# Fitting a minibinder to a helical patch on a cyanobacterial protein

A surface that mixes oily and polar side chains poses two problems at once. A binder has to cover the hydrocarbon closely while offering partners to any polar groups it cuts off from water. Here that surface was a helical patch on a cyclic nucleotide-binding domain-containing protein from Cyanobacteriota.

The target sequence: MVVSQATRGRTPIELMVSQLDCETIALPTGATIYQRGAAAKAIYGVRRGIVELIDPEGEKTCFRSGEIFCYQDIVWHNGGHRSDAHALTPVEVLRLDRLRFMNLLHNHPTLALQLIGQQHERLREQRSSGTCCY

The starting design, a 78-residue minibinder: SLSGLTKEERQEYYRDFIAFVQFIVDEGNEEYINYFIRVIAAARNPEAYEFSKLGYKNTTDPRLKDALKQIIDLWEAQ

This is the structural model for those sequences.
Amino acid sequence: MVVSQATRGRTPIELMVSQLDCETIALPTGATIYQRGAAAKAIYGVRRGIVELIDPEGEKTCFRSGEIFCYQDIVWHNGGHRSDAHALTPVEVLRLDRLRFMNLLHNHPTLALQLIGQQHERLREQRSSGTCCY
Amino acid sequence: SLSGLTKEERQEYYRDFIAFVQFIVDEGNEEYINYFIRVIAAARNPEAYEFSKLGYKNTTDPRLKDALKQIIDLWEAQ
């Protein structure tokens, strides 16, 4: 904090990392983060690098620094991850378990809008470019 | 803004928004649900308002319908 000025609203990644139970996981290029069908017990954020998700139809979606992925598997789908997730580059990913994510939503309800807005902006950029986000 | 969304983008945003409200209704207690409703309405996000109206019209889940109605009513009272 530079001075006693009013703080801006925190980004989703900043809110995640502020949680004491948030894990940071360093993984090399090509490493699996989770597999499609595995139990969805956490949300993830990209601190560094690029993560690629591949859905059942083979469609690829990339996530980079500051972006949260797989929250839909928690809020929309109760069974498991809809996509395979793997590192396209060396990555640092944040992991926050489902209970802590729920508590974060309770304390910061606009996080829901931020996550949706962030996902929407990312998909829009990816579609207009026709390439993955690296 | 209204000019920033394609039809497909609006559908995706809508589905995720409704899923979040459903998630809160299913997982939260009354205090947390009411706080979520008030904060979402106070956020003055026009997409959230439009999606609340559409979801209210389309859902048969009485708890989700009630939560969306409250978001709508609070938005319109501001």
């Amino acid at each position: 904090m530079v001075v006693s000025q009013a703080t801006r609203g925190r980004t989703p990644i900043e809110l995640m990392v502020s949680q004491l139970d948030c894990e940071t996981i360093a993984l090399p290029t090509g490493a699996t983060i989770y597999q499609r069908g595995a139990a969805a017990k956490a949300i993830y954020g990209v601190r560094r690098g690029i993560v690629e998700l591949i859905d059942p139809e083979g469609e690829k979606t990339c996530f980079r620094s500051g972006e949260i992925f797989c929250y839909q598997d928690i809020v929309w789908h109760n069974g498991g991850h809809r996509s395979d997730a793997h590192a396209l580059t060396p990555v640092e990913v944040l992991r926050l378990d489902r209970l802590r994510f729920m508590n974060l939503l309770h304390n910061h309800p606009t996080l829901a809008l931020q996550l949706i807005g962030q996902q929407h902006e990312r998909l829009r950029e990816q579609r207009s470019s026709g390439t993955c986000c690296y | 803004s209204l000019s920033g969304l394609t039809k497909e983008e609006r559908q995706e945003y809508y589905r995720d928004f409704i899923a979040f409200v459903q998630f809160i209704v299913d997982e939260g207690n009354e205090e947390y649900i009411n706080y979520f409703i008030r904060v979402i309405a106070a956020a003055r996000n026009p997409e959230a308002y439009e999606f609340s109206k559409l979801g209210y019209k389309n859902t048969t889940d009485p708890r989700l319908k009630d939560a969306l109605k409250q978001i709508i009513d609070l938005w319109e009272a501001q």

All structures and binding effects were computed, and none was measured. A script chose the edits, and each trial was compared with the working design, the best one up to that point. Residues discussed here with numbers up to 45 belong to the binder, and those from 71 upward to the target.

## Trial 1: Positions 20 and 23

Leucine went in place of both Phe20 and Phe23 on the binder's first helix. Phe20 had lain against the target's Tyr71, Val75, Leu105, Ala112, Leu115 and Ile116, and Phe23 against Ile74, Val75, Met102 and Leu105.

The pair was expected to reduce affinity sharply. Leu20 lost Tyr71, Leu105 and Leu115, while Leu23 lost Ile74 and Leu105. The smaller side chains probably left this hydrophobic surface underfilled.

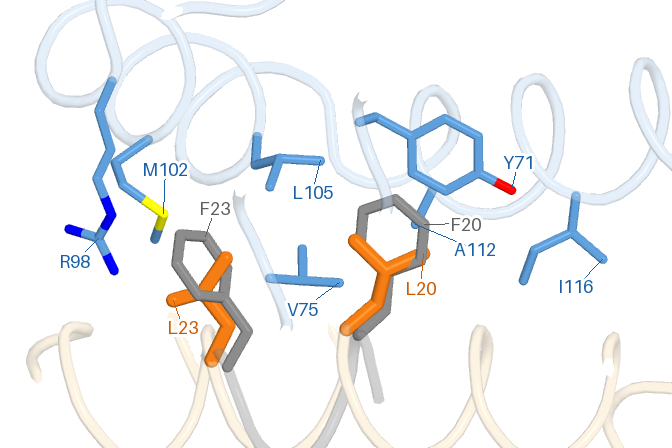
Leucines at 20 and 23 near Val75, Met102 and Ile116, with old side chains gray, new ones orange and target residues blue. Each close-up shows one of several predicted models, with close polar atoms joined by dashes; some don't hold up in repeat predictions, and the text doesn't count them.

## Trial 2: Positions 36 and 40

On the second helix, valine went in place of Phe36, which touched the target's Pro109, and of Ile40, which touched Leu113.

Predicted affinity fell steeply, and the binder could not be placed reliably. Valine is short and favors helices only weakly, so either packing or the helix itself may have suffered.

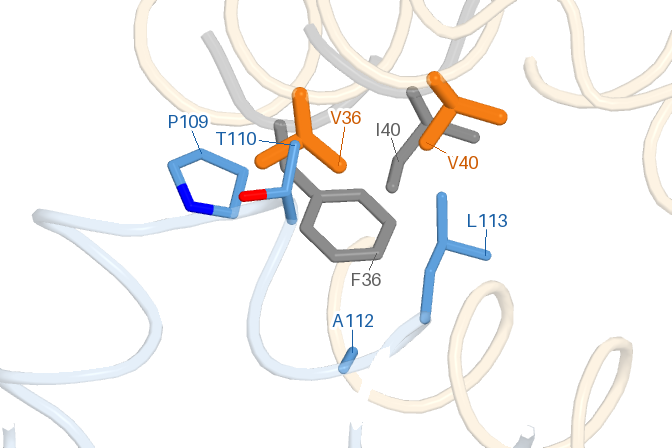
Valines at 36 and 40, with target Pro109 and Leu113.

## Trial 3: Positions 16 and 36

This trial put histidine in place of Asp16 and tryptophan in place of Phe36. Asp16 had hydrogen-bonded to the target's Tyr71 and touched Ile116, while Phe36 rested on Pro109.

Together they were expected to reduce affinity. His16 met Gln72, Trp76, Ile116 and Gln119 but lacked the hydrogen bond, a plausible cost. Trp36 found no partner beyond Pro109.

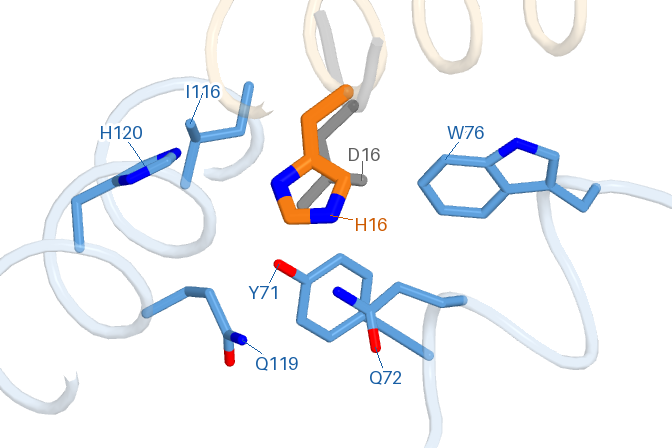
Histidine in place of Asp16, with target Tyr71, Gln72 and Trp76.

## Trial 4: Positions 5 and 32

Methionine went in place of Leu5, a loop residue against the target's His120, and arginine in place of Tyr32, which lay on His106.

The combination was expected to enhance affinity and became the working design. Met5 only grazed Arg124, but Arg32 kept His106 and hydrogen-bonded to Asn103. The binder's Glu27 traded its salt bridge with Arg98 for a hydrogen bond to His106. This polar rearrangement may have helped, though neither edit was made alone.

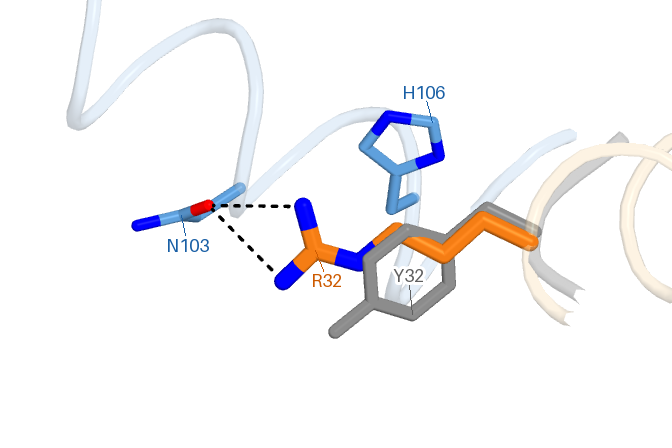
Arginine in place of Tyr32, with target Asn103 and His106.

## Trial 5: Positions 12 and 22

The edits were lysine in place of Glu12, which formed a salt bridge with the target's Arg127, and asparagine in place of Gln22, which brushed His77.

Predicted affinity hardly moved, and the working design stayed. Neither new residue held a lasting contact. The salt bridge seemed dispensable, perhaps because other binder residues now met Arg127.

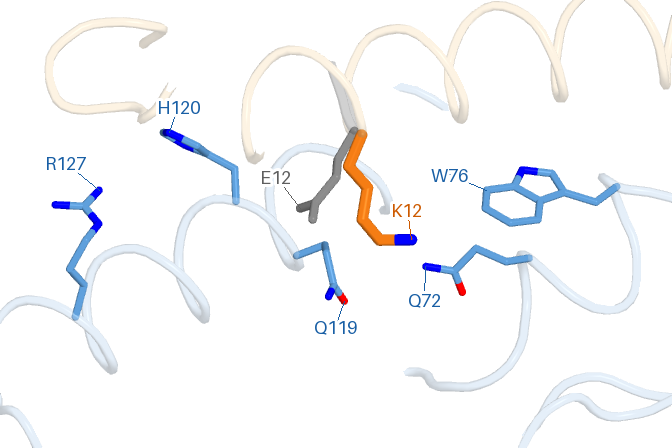
Lysine in place of Glu12, with target His120 and Arg127.

## Trial 6: Positions 27 and 35

Phenylalanine went in place of Glu27, and leucine in place of Tyr35. Glu27 had touched the target's Met102 and hydrogen-bonded to His106, and Tyr35 had covered Pro109.

This variant was expected to reduce affinity. Phe27 kept only Met102, while Leu35 still reached Pro109. Losing a polar partner for His106 was one possible cause, and thinner cover over the proline another.

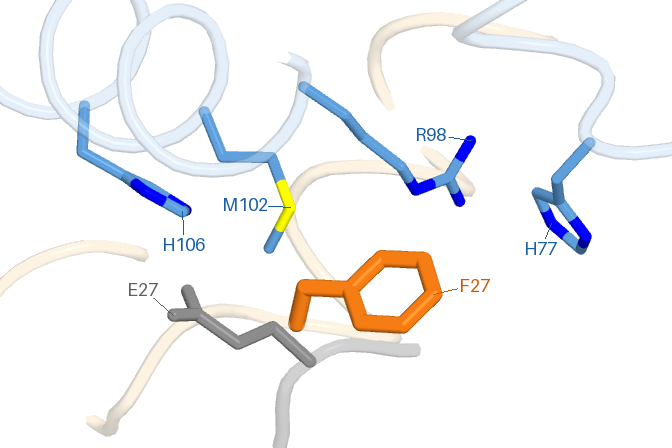
Phenylalanine in place of Glu27, with target Met102 and His106.

## Trial 7: Positions 20 and 26

Isoleucine went in place of Phe20, whose hydrophobic surroundings now included the target's Phe101, and threonine in place of Asp26, which skimmed His77.

A large reduction in affinity was expected. Ile20 lost Phe101, Leu105 and Leu115, and Thr26 had no stable contact. Like leucine, isoleucine apparently could not match the ring's reach.

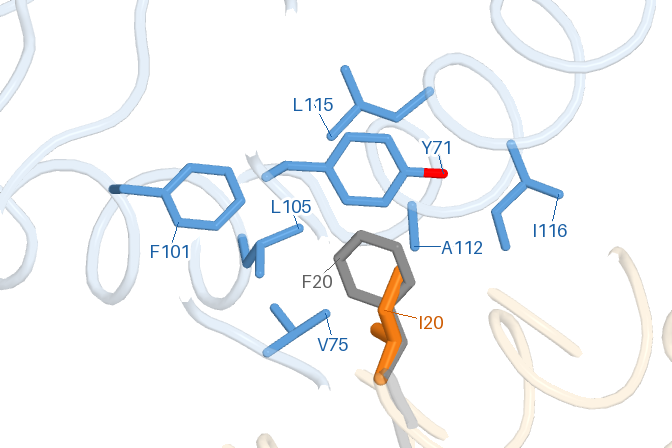
Isoleucine in place of Phe20, with target Phe101, Leu105 and Leu115.

## Trial 8: Positions 32 and 42

Methionine went in place of Arg32, the partner of the target's Asn103 and His106, and leucine in place of Ala42, which had no regular target contact.

Affinity was expected to drop. Met32 kept His106 without the hydrogen bond to Asn103, and Glu27 returned to Arg98. Leu42 stayed off the target but could have affected the binder's fold, so the cause remained uncertain.

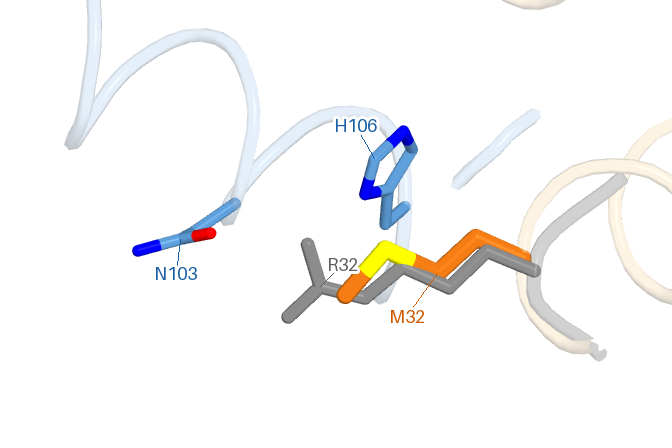
Methionine in place of Arg32, with target Asn103 and His106.

## Trial 9: Positions 16 and 36

Serine went in place of Asp16, which in the working design hydrogen-bonded to the target's Tyr71 and Gln72. Methionine went in place of Phe36, over Pro109.

These edits were expected to reduce affinity greatly, and no dependable binding pose emerged. Serine may have been too short for those hydrogen bonds, and flexible methionine a poor substitute for the ring.

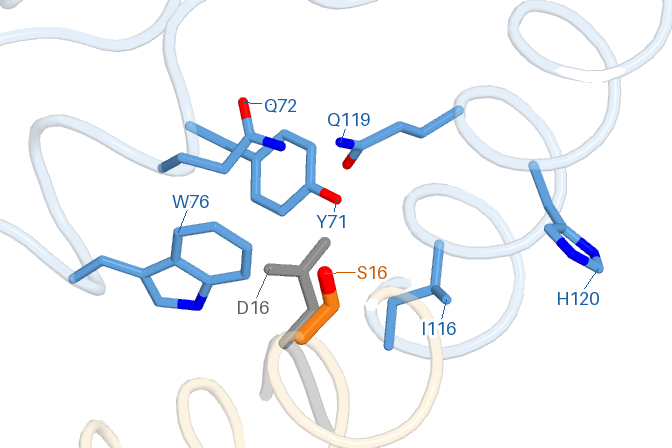
Serine in place of Asp16, with target Tyr71 and Gln72.

## Trial 10: Positions 12 and 23

Arginine went in place of Glu12, the partner of the target's Arg127. Leucine went in place of Phe23, which sat among Ile74, Val75, Met102 and Leu105.

Affinity was expected to stay about level, so neither edit was kept. Arg12 just grazed Leu123, and Leu23 held Val75 and Met102. This tolerance suggested that the loss in trial 1 owed more to position 20.

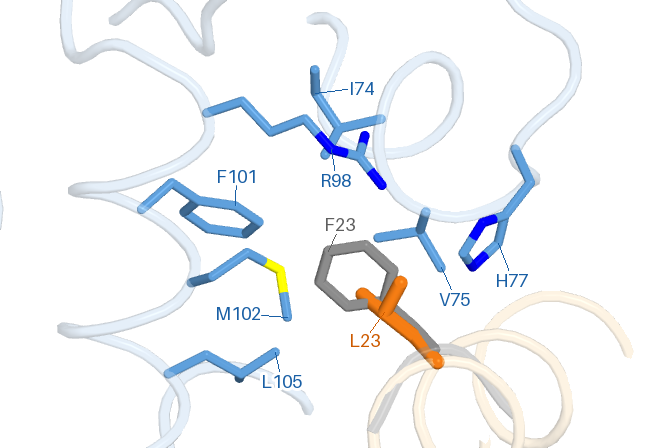
Leucine in place of Phe23, with target Ile74, Val75 and Met102.

## Trial 11: Positions 19 and 23

This trial put phenylalanine in place of Ala19, which nestled against the target's Val75 and Trp76, and tyrosine in place of Phe23 on the neighboring hydrophobic patch.

Weaker binding was predicted. Phe19 lost Val75, and Tyr23 lost Ile74. The added bulk may have fitted badly, or the hydroxyl may have been unwelcome in oily surroundings.

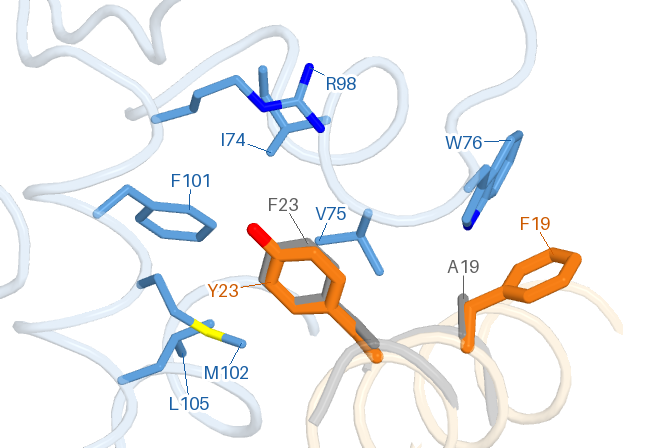
Phenylalanine at 19 and tyrosine at 23, with target Ile74, Val75 and Trp76.

## Trial 12: Positions 9 and 16

Tryptophan went in place of Glu9, which paired with the target's Arg127, and threonine in place of Asp16, the partner of Tyr71 and Gln72.

The result was an expected reduction in affinity. Trp9 leaned on Leu123 and Arg127, and Thr16 touched only Ile116. Nonpolar contact apparently did not repay the lost salt bridge and hydrogen bonds.

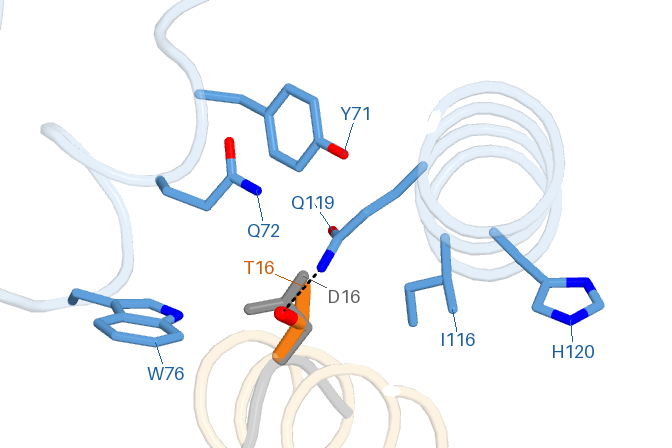
Threonine in place of Asp16, with target Tyr71, Gln72 and Ile116.

## Trial 13: Positions 20 and 22

Isoleucine went in place of Phe20, amid the target's hydrophobic cluster, and tyrosine in place of Gln22, at the fringe near His77.

The pairing was expected to reduce affinity. Tyr22 made no consistent contact, and Ile20 again missed Phe101, Leu105 and Leu115, pointing to incomplete filling. The contacts did not clearly explain why the loss was milder than in trial 7.

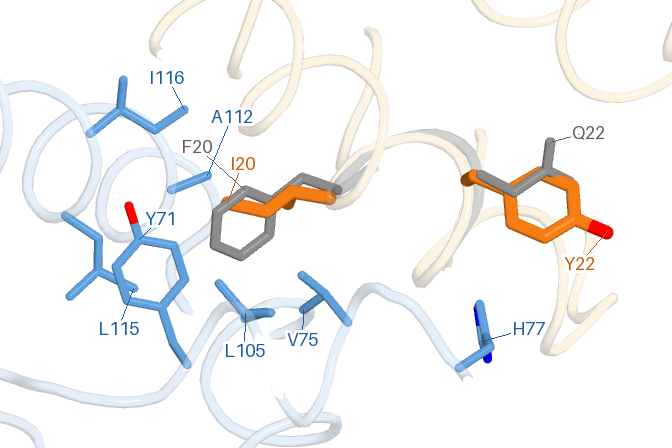
Isoleucine at 20 and tyrosine at 22, with target His77, Leu105 and Leu115.

## Trial 14: Positions 16 and 32

Glutamate went in place of Asp16, which hydrogen-bonded to the target's Tyr71 and Gln72, and phenylalanine in place of Arg32, beside Asn103 and His106.

Predicted affinity declined. Glu16 preserved both hydrogen bonds. Phe32 touched Met102, Leu105 and His106 but could not bond to Asn103, and Glu27 left His106. That made position 32 the likelier source of the loss.

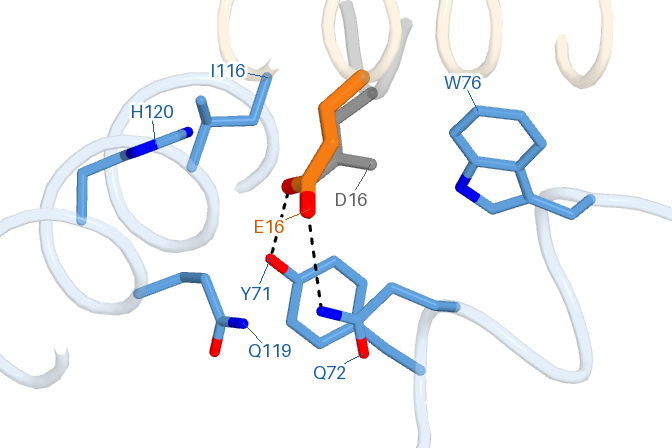
Glutamate in place of Asp16, with target Tyr71 and Gln72.

## Trial 15: Positions 23 and 32

Methionine went in place of Phe23, on the patch around the target's Val75, and tyrosine in place of Arg32, next to Asn103 and His106.

No real change in affinity was expected, and the working design stood. Met23 held Val75 and Met102, as leucine had. Tyr32 touched only His106, so the Asn103 hydrogen bond appeared nonessential. The contacts left unclear why this variant fared better than those with methionine or phenylalanine at 32.

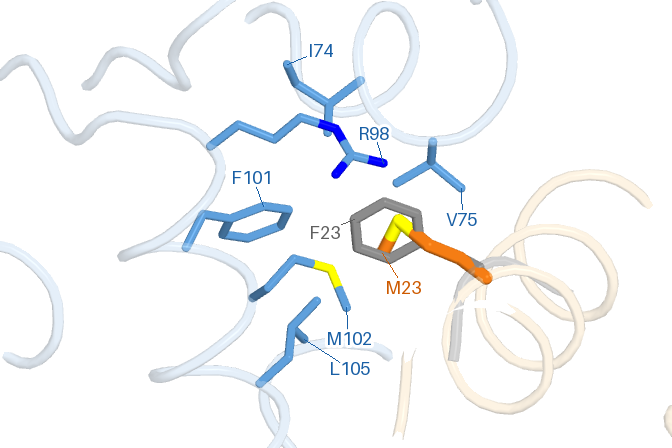
Methionine in place of Phe23, with target Val75 and Met102.

## Trial 16: Positions 15 and 23

Serine went in place of Arg15, which lay along the target's Trp76, and arginine in place of Phe23, among Ile74, Val75, Met102 and Leu105.

Affinity was expected to fall dramatically, and the binder's position was unresolved. Burying a charge among oily residues was probably costly, though uncovering Trp76 may also have mattered.

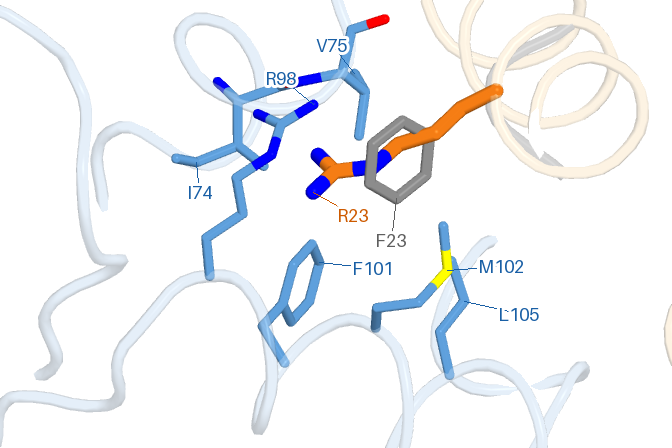
Arginine in place of Phe23, overlaid on the working design's pose, with target Ile74, Val75, Met102 and Leu105.

## Trial 17: Positions 13 and 16

Tryptophan went in place of Tyr13, which touched the target's Ile116, and glutamate in place of Asp16, the partner of Tyr71 and Gln72.

Enhanced affinity was expected, and both edits were carried forward. Trp13 spanned Ile116 and His120, while Glu16 kept both hydrogen bonds and also reached Trp76. The broader ring and longer acid probably covered more surface without sacrificing polar pairing, though their shares could not be separated.

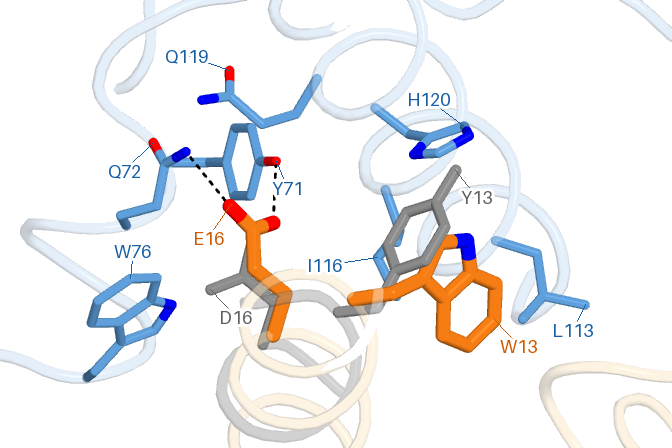
Tryptophan at 13 and glutamate at 16, with target Tyr71, Gln72, Ile116 and His120.

## What this target wants from a binder

The design from trial 17 was the best overall, carrying Met5, Trp13, Glu16 and Arg32. Its interface was modelled with confidence, and its predicted affinity was far above that of the start.

The final sequence: SLSGMTKEERQEWYREFIAFVQFIVDEGNEERINYFIRVIAAARNPEAYEFSKLGYKNTTDPRLKDALKQIIDLWEAQ

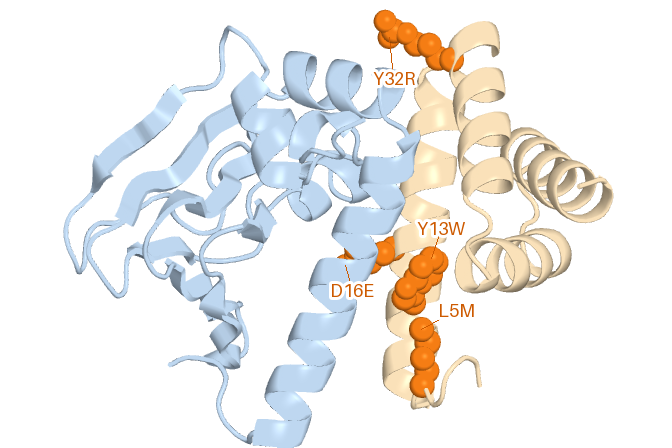
The final complex, with the target pale blue, the binder pale orange and the changed side chains as orange spheres.

The predictions favored a well-filled hydrophobic center. Binder position 20 did best as phenylalanine, reaching from the target's Tyr71 and Val75 across to Leu105 and Leu115. Position 23 appeared to need a nonpolar side chain, with leucine and methionine tolerated. On the second helix, Tyr35, Phe36, Val39 and Ile40 covered the target's Pro109, and Ile40 also met Leu113.

Around that center, the predictions favored an acid at 16 for Tyr71 and Gln72, and tryptophan at 13 paired with glutamate at 16. They also favored keeping Ala19 beside Trp76, Glu9 near Arg124 and Arg127, and Glu27 with arginine or tyrosine at 32 near His106. Position 12 tolerated charge reversal.

Because edits came in pairs, the warnings remained inferences. The predictions argued against smaller aliphatic residues at 20, a charge at 23, bulk at 19, removing the acid at 16, and trimming the side chains at 36 and 40.